User: The target is a DsbA family protein from Streptomycetaceae, and the binder is a nanobody.
Target sequence: MTDASLPRLEFWCDLQCPDCRTALDDVRALRSGYGDEFRIELRHFPLEKNKHAYAAAQAAEEAFAQGNGWAYVEALLERTEELGRDGEKTLLAVAADLGLDADEVDTALIDGRHTLLVDADQAEGRAIGVTGTPTYVIAGQRLDGGKSQEGLRARIVELIEKNRS
Starting nanobody sequence: QVQLQESGGGLVQAGGSLRLSCAASGSISSTTPMGWYRQAPGKQREFVAISSVAYSRYAGSVKGRFTISRDNAKNTVYLQMNSLEPEDTAVYYCNVFYLGQHYWGQGTQVTVSA

Computed backbone of the complex, before any changes:
Amino acid sequence: MTDASLPRLEFWCDLQCPDCRTALDDVRALRSGYGDEFRIELRHFPLEKNKHAYAAAQAAEEAFAQGNGWAYVEALLERTEELGRDGEKTLLAVAADLGLDADEVDTALIDGRHTLLVDADQAEGRAIGVTGTPTYVIAGQRLDGGKSQEGLRARIVELIEKNRS
Amino acid sequence: QVQLQESGGGLVQAGGSLRLSCAASGSISSTTPMGWYRQAPGKQREFVAISSVAYSRYAGSVKGRFTISRDNAKNTVYLQMNSLEPEDTAVYYCNVFYLGQHYWGQGTQVTVSA
């Protein structure tokens, strides 16, 4: 359950990007250490160079609608090479492996129901200066997640502490 | 086919509140996100907010003042607009994307006087 009044850490991610796999480990560590003090929101930034990232974002949104989105994101990020090779087959296989309704995921990809949300994220990411993934945003401050992971974690903790009310 | 029906616009003084609603009808999945956009005179249509089953997104200019919510059983989305400013004056449109197409409502006028 997510408490909407908690500060929000935005995890700007391309689901075919291996660096986002590494960044997810840091996000998990923050959640285990600060889980009652902030919530994490996935924000989509599919990069044009990653052929299947846009479809992956839509599949993840359907997984969130089915109530198991973070498990889907985590499982998919463990399989980015497979996704690059096999495309939508991987998206459906991950859904099936997690016991999600994979047929509904396939239907959602076909009918495009999640397109507005993915496009809105991508447009906002460009507007705030996101140029690569992963990128973190908390309290309106953007942090580059592609650098030292130790320094990144410390900066996120500092921003969480500042935004406590 | 999908039809969107907006209501709730009007004239309000700065600092006031309005609540917009948009009901979707037709053959549409209950998990389809529904969004609000607005267009001020002489400007391009701009994103305001979008609600999915799981969460909501807001444009920076309305964050903290506007709240989007939805009734998934009725395929209806609401936009609660608080602390309204003259710059919020616009026609507000409901939008969904479904089966390769954008569907727009007729729009509802919101006018905020100084």
All structures and outcomes discussed here are computed: the verdicts come from predicted interface scores, not from measured affinities.
Counting residues straight along each chain, take A to L at position 54 of the nanobody. Does this change tend to improve or spoil binding to the target?

Model: It is predicted to spoil it, by a wide margin. A54 sits in CDR2, where its small side chain rests against F64 on a target helix. With leucine there, the model no longer settles on a reliable placement, so there are no new contacts to read. One plausible reason is size: leucine is much bulkier than alanine, and the space beside F64 may not admit it. The starting design remains the current lead.

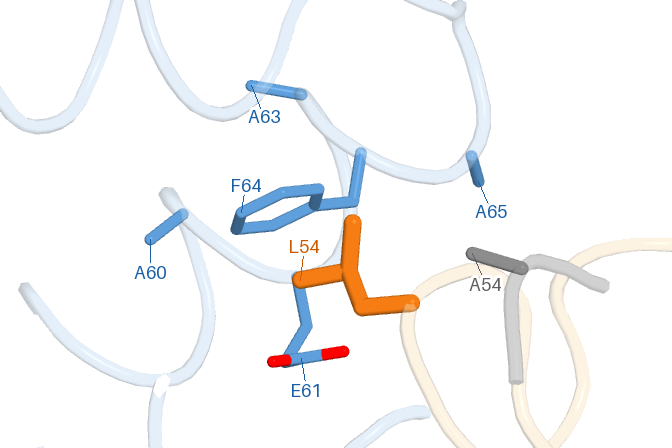
A to L at position 54, laid onto the earlier design's pose, with the old side chain in gray, the new one in orange and target residues A60, E61, A63, F64 and A65 in blue. Dashes in these pictures mark polar contacts in a single prediction; the text follows the consensus of the predictions, so the two can differ.

User: Next candidate: T to H at position 32, again on the starting design. Does the binder become less sticky toward the target?

Model: Yes, much less sticky, according to the prediction. T32 is in CDR1 and lies against the target's R113. The histidine version yields no trustworthy docked structure, so what replaces that contact is unknown. Histidine is larger than threonine and can carry a positive charge, and either trait could be unwelcome beside an arginine. The current lead is unchanged, with T32 kept.

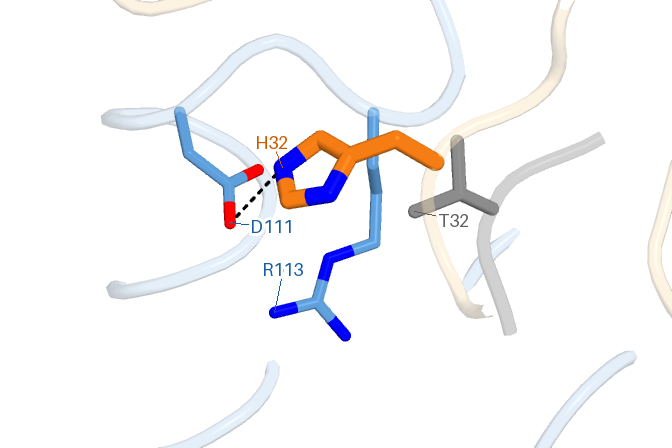
T to H at position 32, with target residues D111 and R113.

User: One position earlier in CDR1, consider T to E at position 31. Is that positive, negative or null for affinity?

Model: Negative, most likely, and the predicted drop is large. In the current lead, T31 hydrogen-bonds to the target's R113 and touches A65. An acid facing an arginine sounds attractive, yet the model cannot place this variant with any confidence. The target's own acids E62 and E104 are also in this neighborhood, so repulsion between like charges may outweigh any attraction to R113. That is an inference, since no new contacts are available. T31 stays.

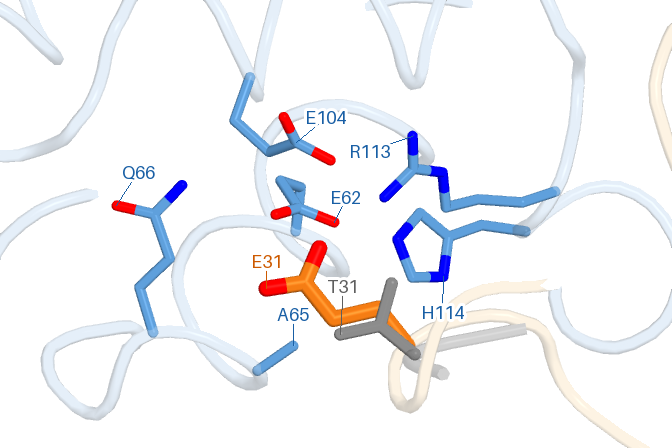
T to E at position 31, laid onto the earlier design's pose, with target residues E62, A65, Q66, E104, R113 and H114.

User: Moving to CDR2, what about I to A at position 50? Is the variant expected to keep, gain or lose binding?

Model: It is expected to lose binding, and heavily. I50 presses its greasy side chain against two target leucines, L116 and L117. Alanine is also nonpolar but far smaller, and with it the predicted complex loses its definition. The likely cause is the loss of hydrophobic bulk against those leucines. I50 remains in the current lead.

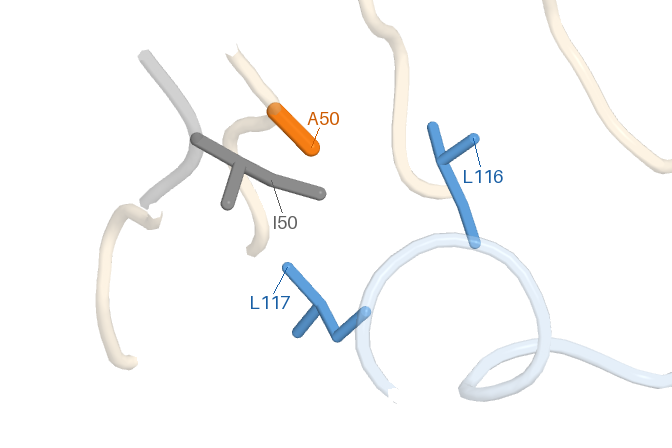
I to A at position 50, with target residues L116 and L117.

User: And I to T at the same position 50? Threonine is branched like isoleucine, so does it tend to improve or spoil binding?

Model: It tends to spoil it, again with a large predicted loss. The contact at stake is the same one, I50 against the target's L116 and L117, and again the model finds no dependable pose. Threonine keeps the branching but is smaller and carries a polar hydroxyl, which probably suits a leucine pair poorly. Like the alanine result, this is consistent with a need for greasy bulk here. The current lead is still the starting design.

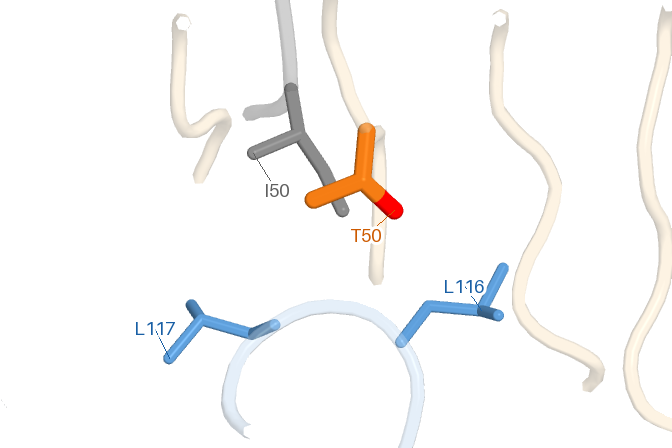
I to T at position 50, with target residues L116 and L117.

User: Now CDR3: Y to W at position 98. Does this make the binder less sticky?

Model: No, it is predicted to become stickier. Y98 lies against the target's D111 and R113, and W98 touches the same two residues, so its own contacts do not explain the gain. Elsewhere, the nanobody's K63 is no longer close to the target's R8, which removes a pairing of like charges. That may help a little, though the link is uncertain. W98 is carried forward, and the starting design with this one change becomes the current lead.

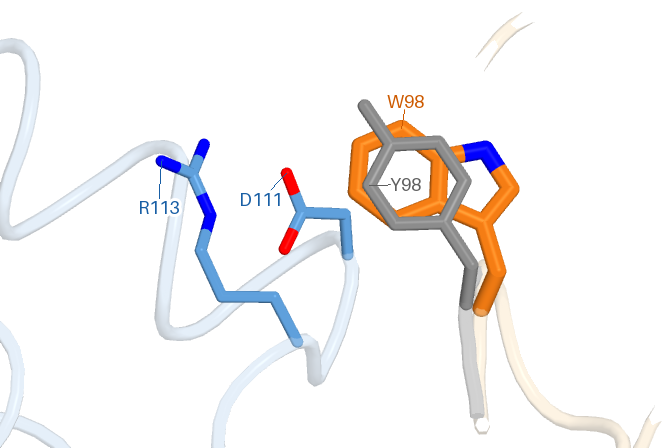
Y to W at position 98, with target residues D111 and R113.

User: With W98 in place, how would you rate H to M at position 102, also in CDR3: positive, negative or null?

Model: Negative, most likely, with a large predicted loss. This one is hard to read. H102 only grazes the target's L116, and a greasy methionine might seem a reasonable partner for a leucine. Even so, the modelled complex becomes unreliable. The contacts do not explain why so slight a touch should matter this much. H102 is kept, and the current lead is unchanged.

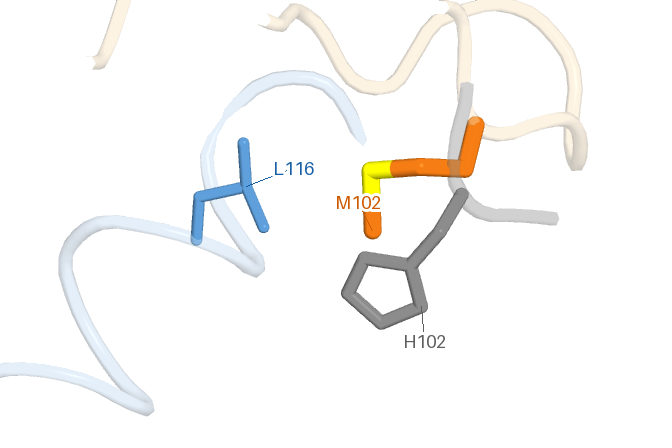
H to M at position 102, with target residue L116.

User: Back in CDR1, take S to G at position 29. Would the variant keep, gain or lose binding?

Model: It would likely lose binding, and the predicted fall is large. S29 hydrogen-bonds to the target's R113. Glycine has no side chain, so it offers less to an arginine, and it also makes the chain more flexible. The model cannot dock the variant convincingly. Losing the polar side chain is the simplest explanation, though not a proven one. S29 stays in the current lead.

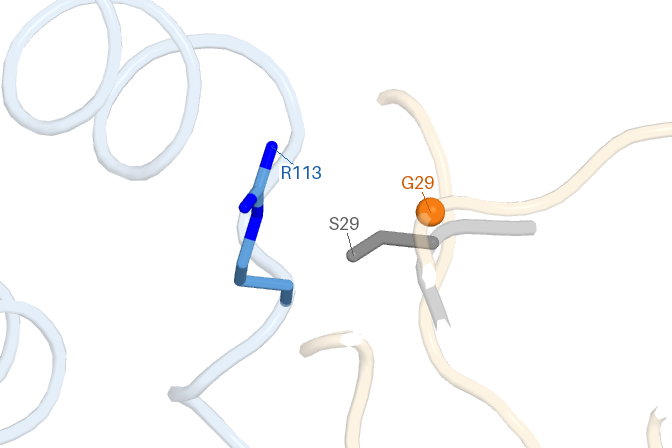
S to G at position 29, with target residue R113.

User: What about R to F at position 57 in CDR2? Does it tend to improve or spoil binding?

Model: It is predicted to spoil it, severely. R57 does a lot of work: it forms salt bridges with the target's E41 and D121 and hydrogen-bonds to the backbone of L42, although it also sits near a like charge, R43. Phenylalanine has no charge with which to answer those two acids, which probably accounts for the loss. No credible pose emerges for the variant, so its contacts are unknown. R57 is retained.

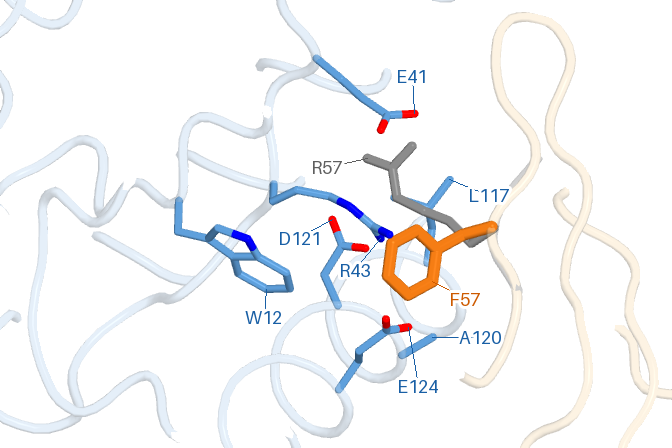
R to F at position 57, laid onto the earlier design's pose, with target residues W12, E41, R43, L117, A120, D121 and E124.

User: Still in CDR2, and still on the lead with W98, try Y to H at position 55. Is the binder less sticky as a result?

Model: No, stickier, by the model's estimate. Y55 hydrogen-bonds to the target's E61 and lies against E61, F64 and L117. H55 keeps the hydrogen bond and the contact with F64 but gives up L117. Around it, R57 now reaches L117 while easing off E41, and K63 forms a salt bridge with the target's E124. That new pairing of opposite charges may be part of the gain. H55 is carried forward, so the current lead now holds W98 and H55.

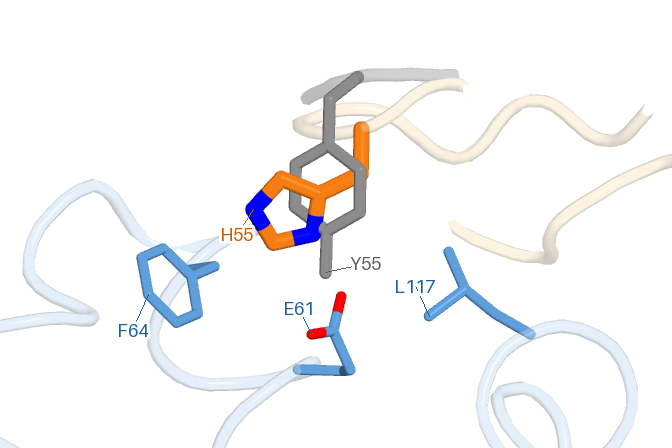
Y to H at position 55, with target residues E61, F64 and L117.

User: On that lead, return to position 57 with R to Y, which is aromatic but polar. Positive, negative or null for affinity?

Model: Negative, most likely, and by a wide predicted margin. This time there is a pose to inspect. Y57 touches the target's L117, A120 and D121 and hydrogen-bonds to D121, but the salt bridges to E41 and D121 and the hydrogen bond to the backbone of L42 are gone. Nearby, S29 picks up a hydrogen bond to E104 and T31 one to E62, while F47 loses A120 and F97 loses T115. As with phenylalanine, the missing positive charge is the likeliest reason. R57 stays.

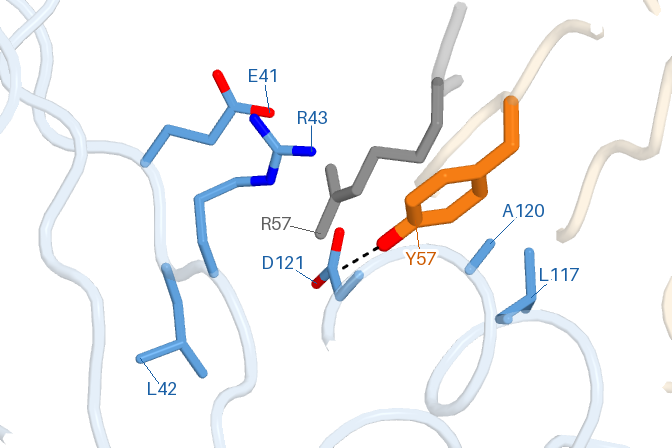
R to Y at position 57, with target residues E41, L42, R43, L117, A120 and D121.

User: In CDR1, consider P to D at position 33. Should it keep, gain or lose binding?

Model: It is likely to gain binding, on the prediction. P33 merely rests against the target's H114. D33 keeps that contact and adds L116, its side chain hydrogen-bonds to the backbone of L116 and L117, and its own backbone pairs with that of R113. A polar, acidic side chain can form hydrogen bonds that proline's cannot, which probably explains the improvement. D33 is carried forward, and the current lead now combines W98, H55 and D33.

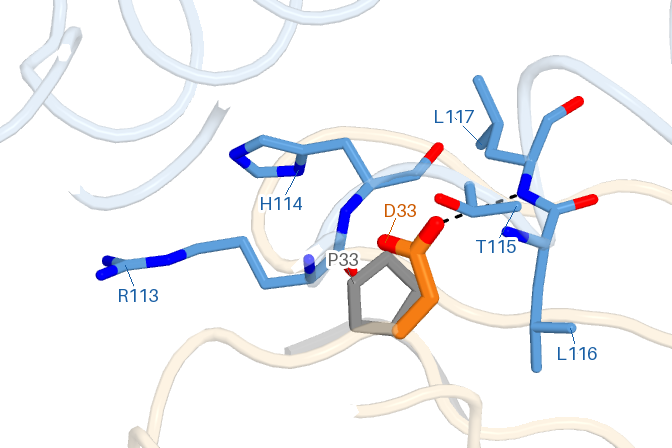
P to D at position 33, with target residues R113, H114, T115, L116 and L117.

User: On this lead, does N to S at position 95 in CDR3 improve or spoil binding?

Model: It seems to do neither; the predicted result is about the same. N95 makes only marginal contact with the target's L116, and so does S95. Both side chains are small and polar, which fits the flat outcome. D33 loses its contact with L116 and its hydrogen bond to that residue's backbone, yet this barely registers in the ranking. The current lead keeps N95.

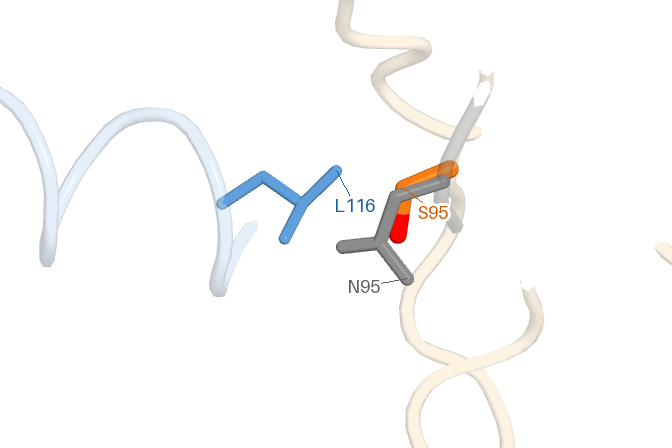
N to S at position 95, with target residue L116.

User: Now W to Y at position 98, which restores the original residue alongside H55 and D33. Does the binder become less sticky?

Model: No, about equally sticky, as far as the model can tell. Y98 still lies against the target's D111 and R113 and adds a hydrogen bond to D111. S29 makes more contact with R113, and T31 gains a hydrogen bond to E62 and contact with A65. Against that, D33 loses its hydrogen bonds to the backbone of L116 and L117 and its contact with L116. These shifts may offset one another. The advantage tryptophan showed earlier is therefore not evident in this setting. The current lead keeps W98.

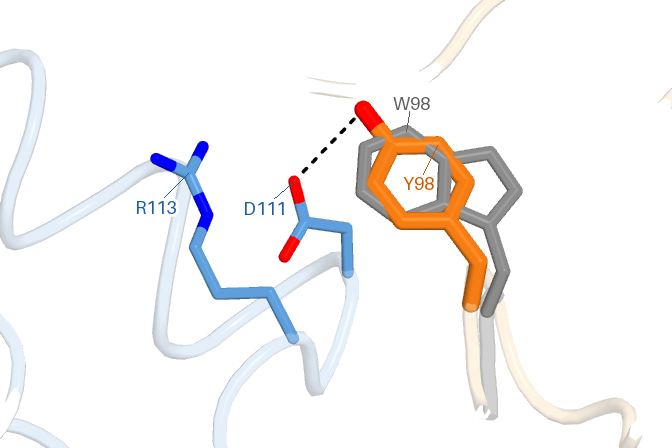
W to Y at position 98, with target residues D111 and R113.

User: Beside it in CDR3, how does L to I at position 99 rate: positive, negative or null?

Model: Null, most likely. L99 lies against the target's D111 and pairs with it backbone to backbone, and I99 does both as well. The two side chains are equal in size and equally greasy, so a flat prediction is unsurprising. The current lead keeps L99.

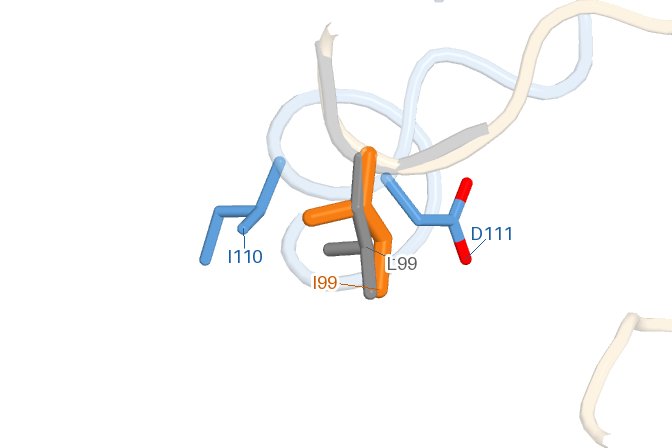
L to I at position 99, with target residues I110 and D111.

User: Which design stands as the overall best, and how does it compare with the start?

Model: The best is the lead carrying P to D at position 33, Y to H at position 55 and Y to W at position 98. It is predicted to be far better than the starting design, with a confidently modelled interface.
Final nanobody sequence: QVQLQESGGGLVQAGGSLRLSCAASGSISSTTDMGWYRQAPGKQREFVAISSVAHSRYAGSVKGRFTISRDNAKNTVYLQMNSLEPEDTAVYYCNVFWLGQHYWGQGTQVTVSA

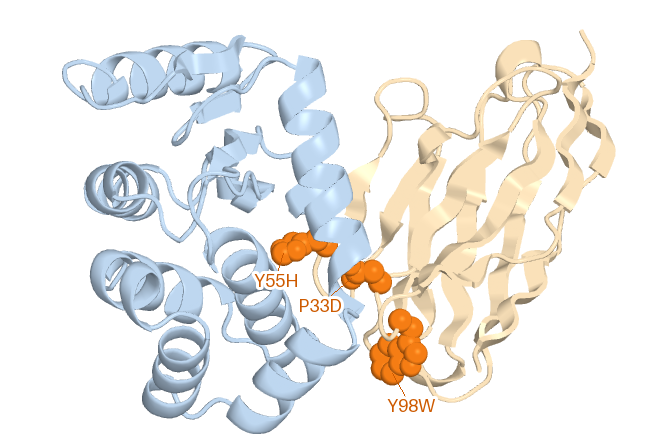
The whole final complex, with the target in pale blue, the binder in pale orange and the side chains that differ from the start as orange spheres.

User: So what does this target want from a binder?

Model: The predictions favor a greasy, bulky residue at position 50, against the target's L116 and L117; isoleucine holds, while alanine and threonine both fail. They favor arginine at 57, between the acids E41 and D121, since neither aromatic replacement makes up for the lost charge.

Around the target's R113, they favor the small polar residues already in CDR1: S29, T31 and T32. Glycine at 29, glutamate at 31 and histidine at 32 all do badly. Being acidic is not enough near that arginine, because position matters: aspartate helps at 33, where it reaches the backbone of L116 and L117.

In CDR2, alanine at 54 looks preferable to bulky leucine beside F64, and histidine at 55 is favored over tyrosine while still bonding to E61. In CDR3, position 98 suits an aromatic residue against D111 and R113, but the preference for tryptophan over tyrosine depends on the surrounding sequence. Leucine and isoleucine look interchangeable at 99, as do asparagine and serine at 95. H102 is best left alone, for reasons the contacts do not reveal.

The main things to avoid are shrinking the greasy contact at 50, removing the positive charge at 57, and disturbing the small polar residues that face R113.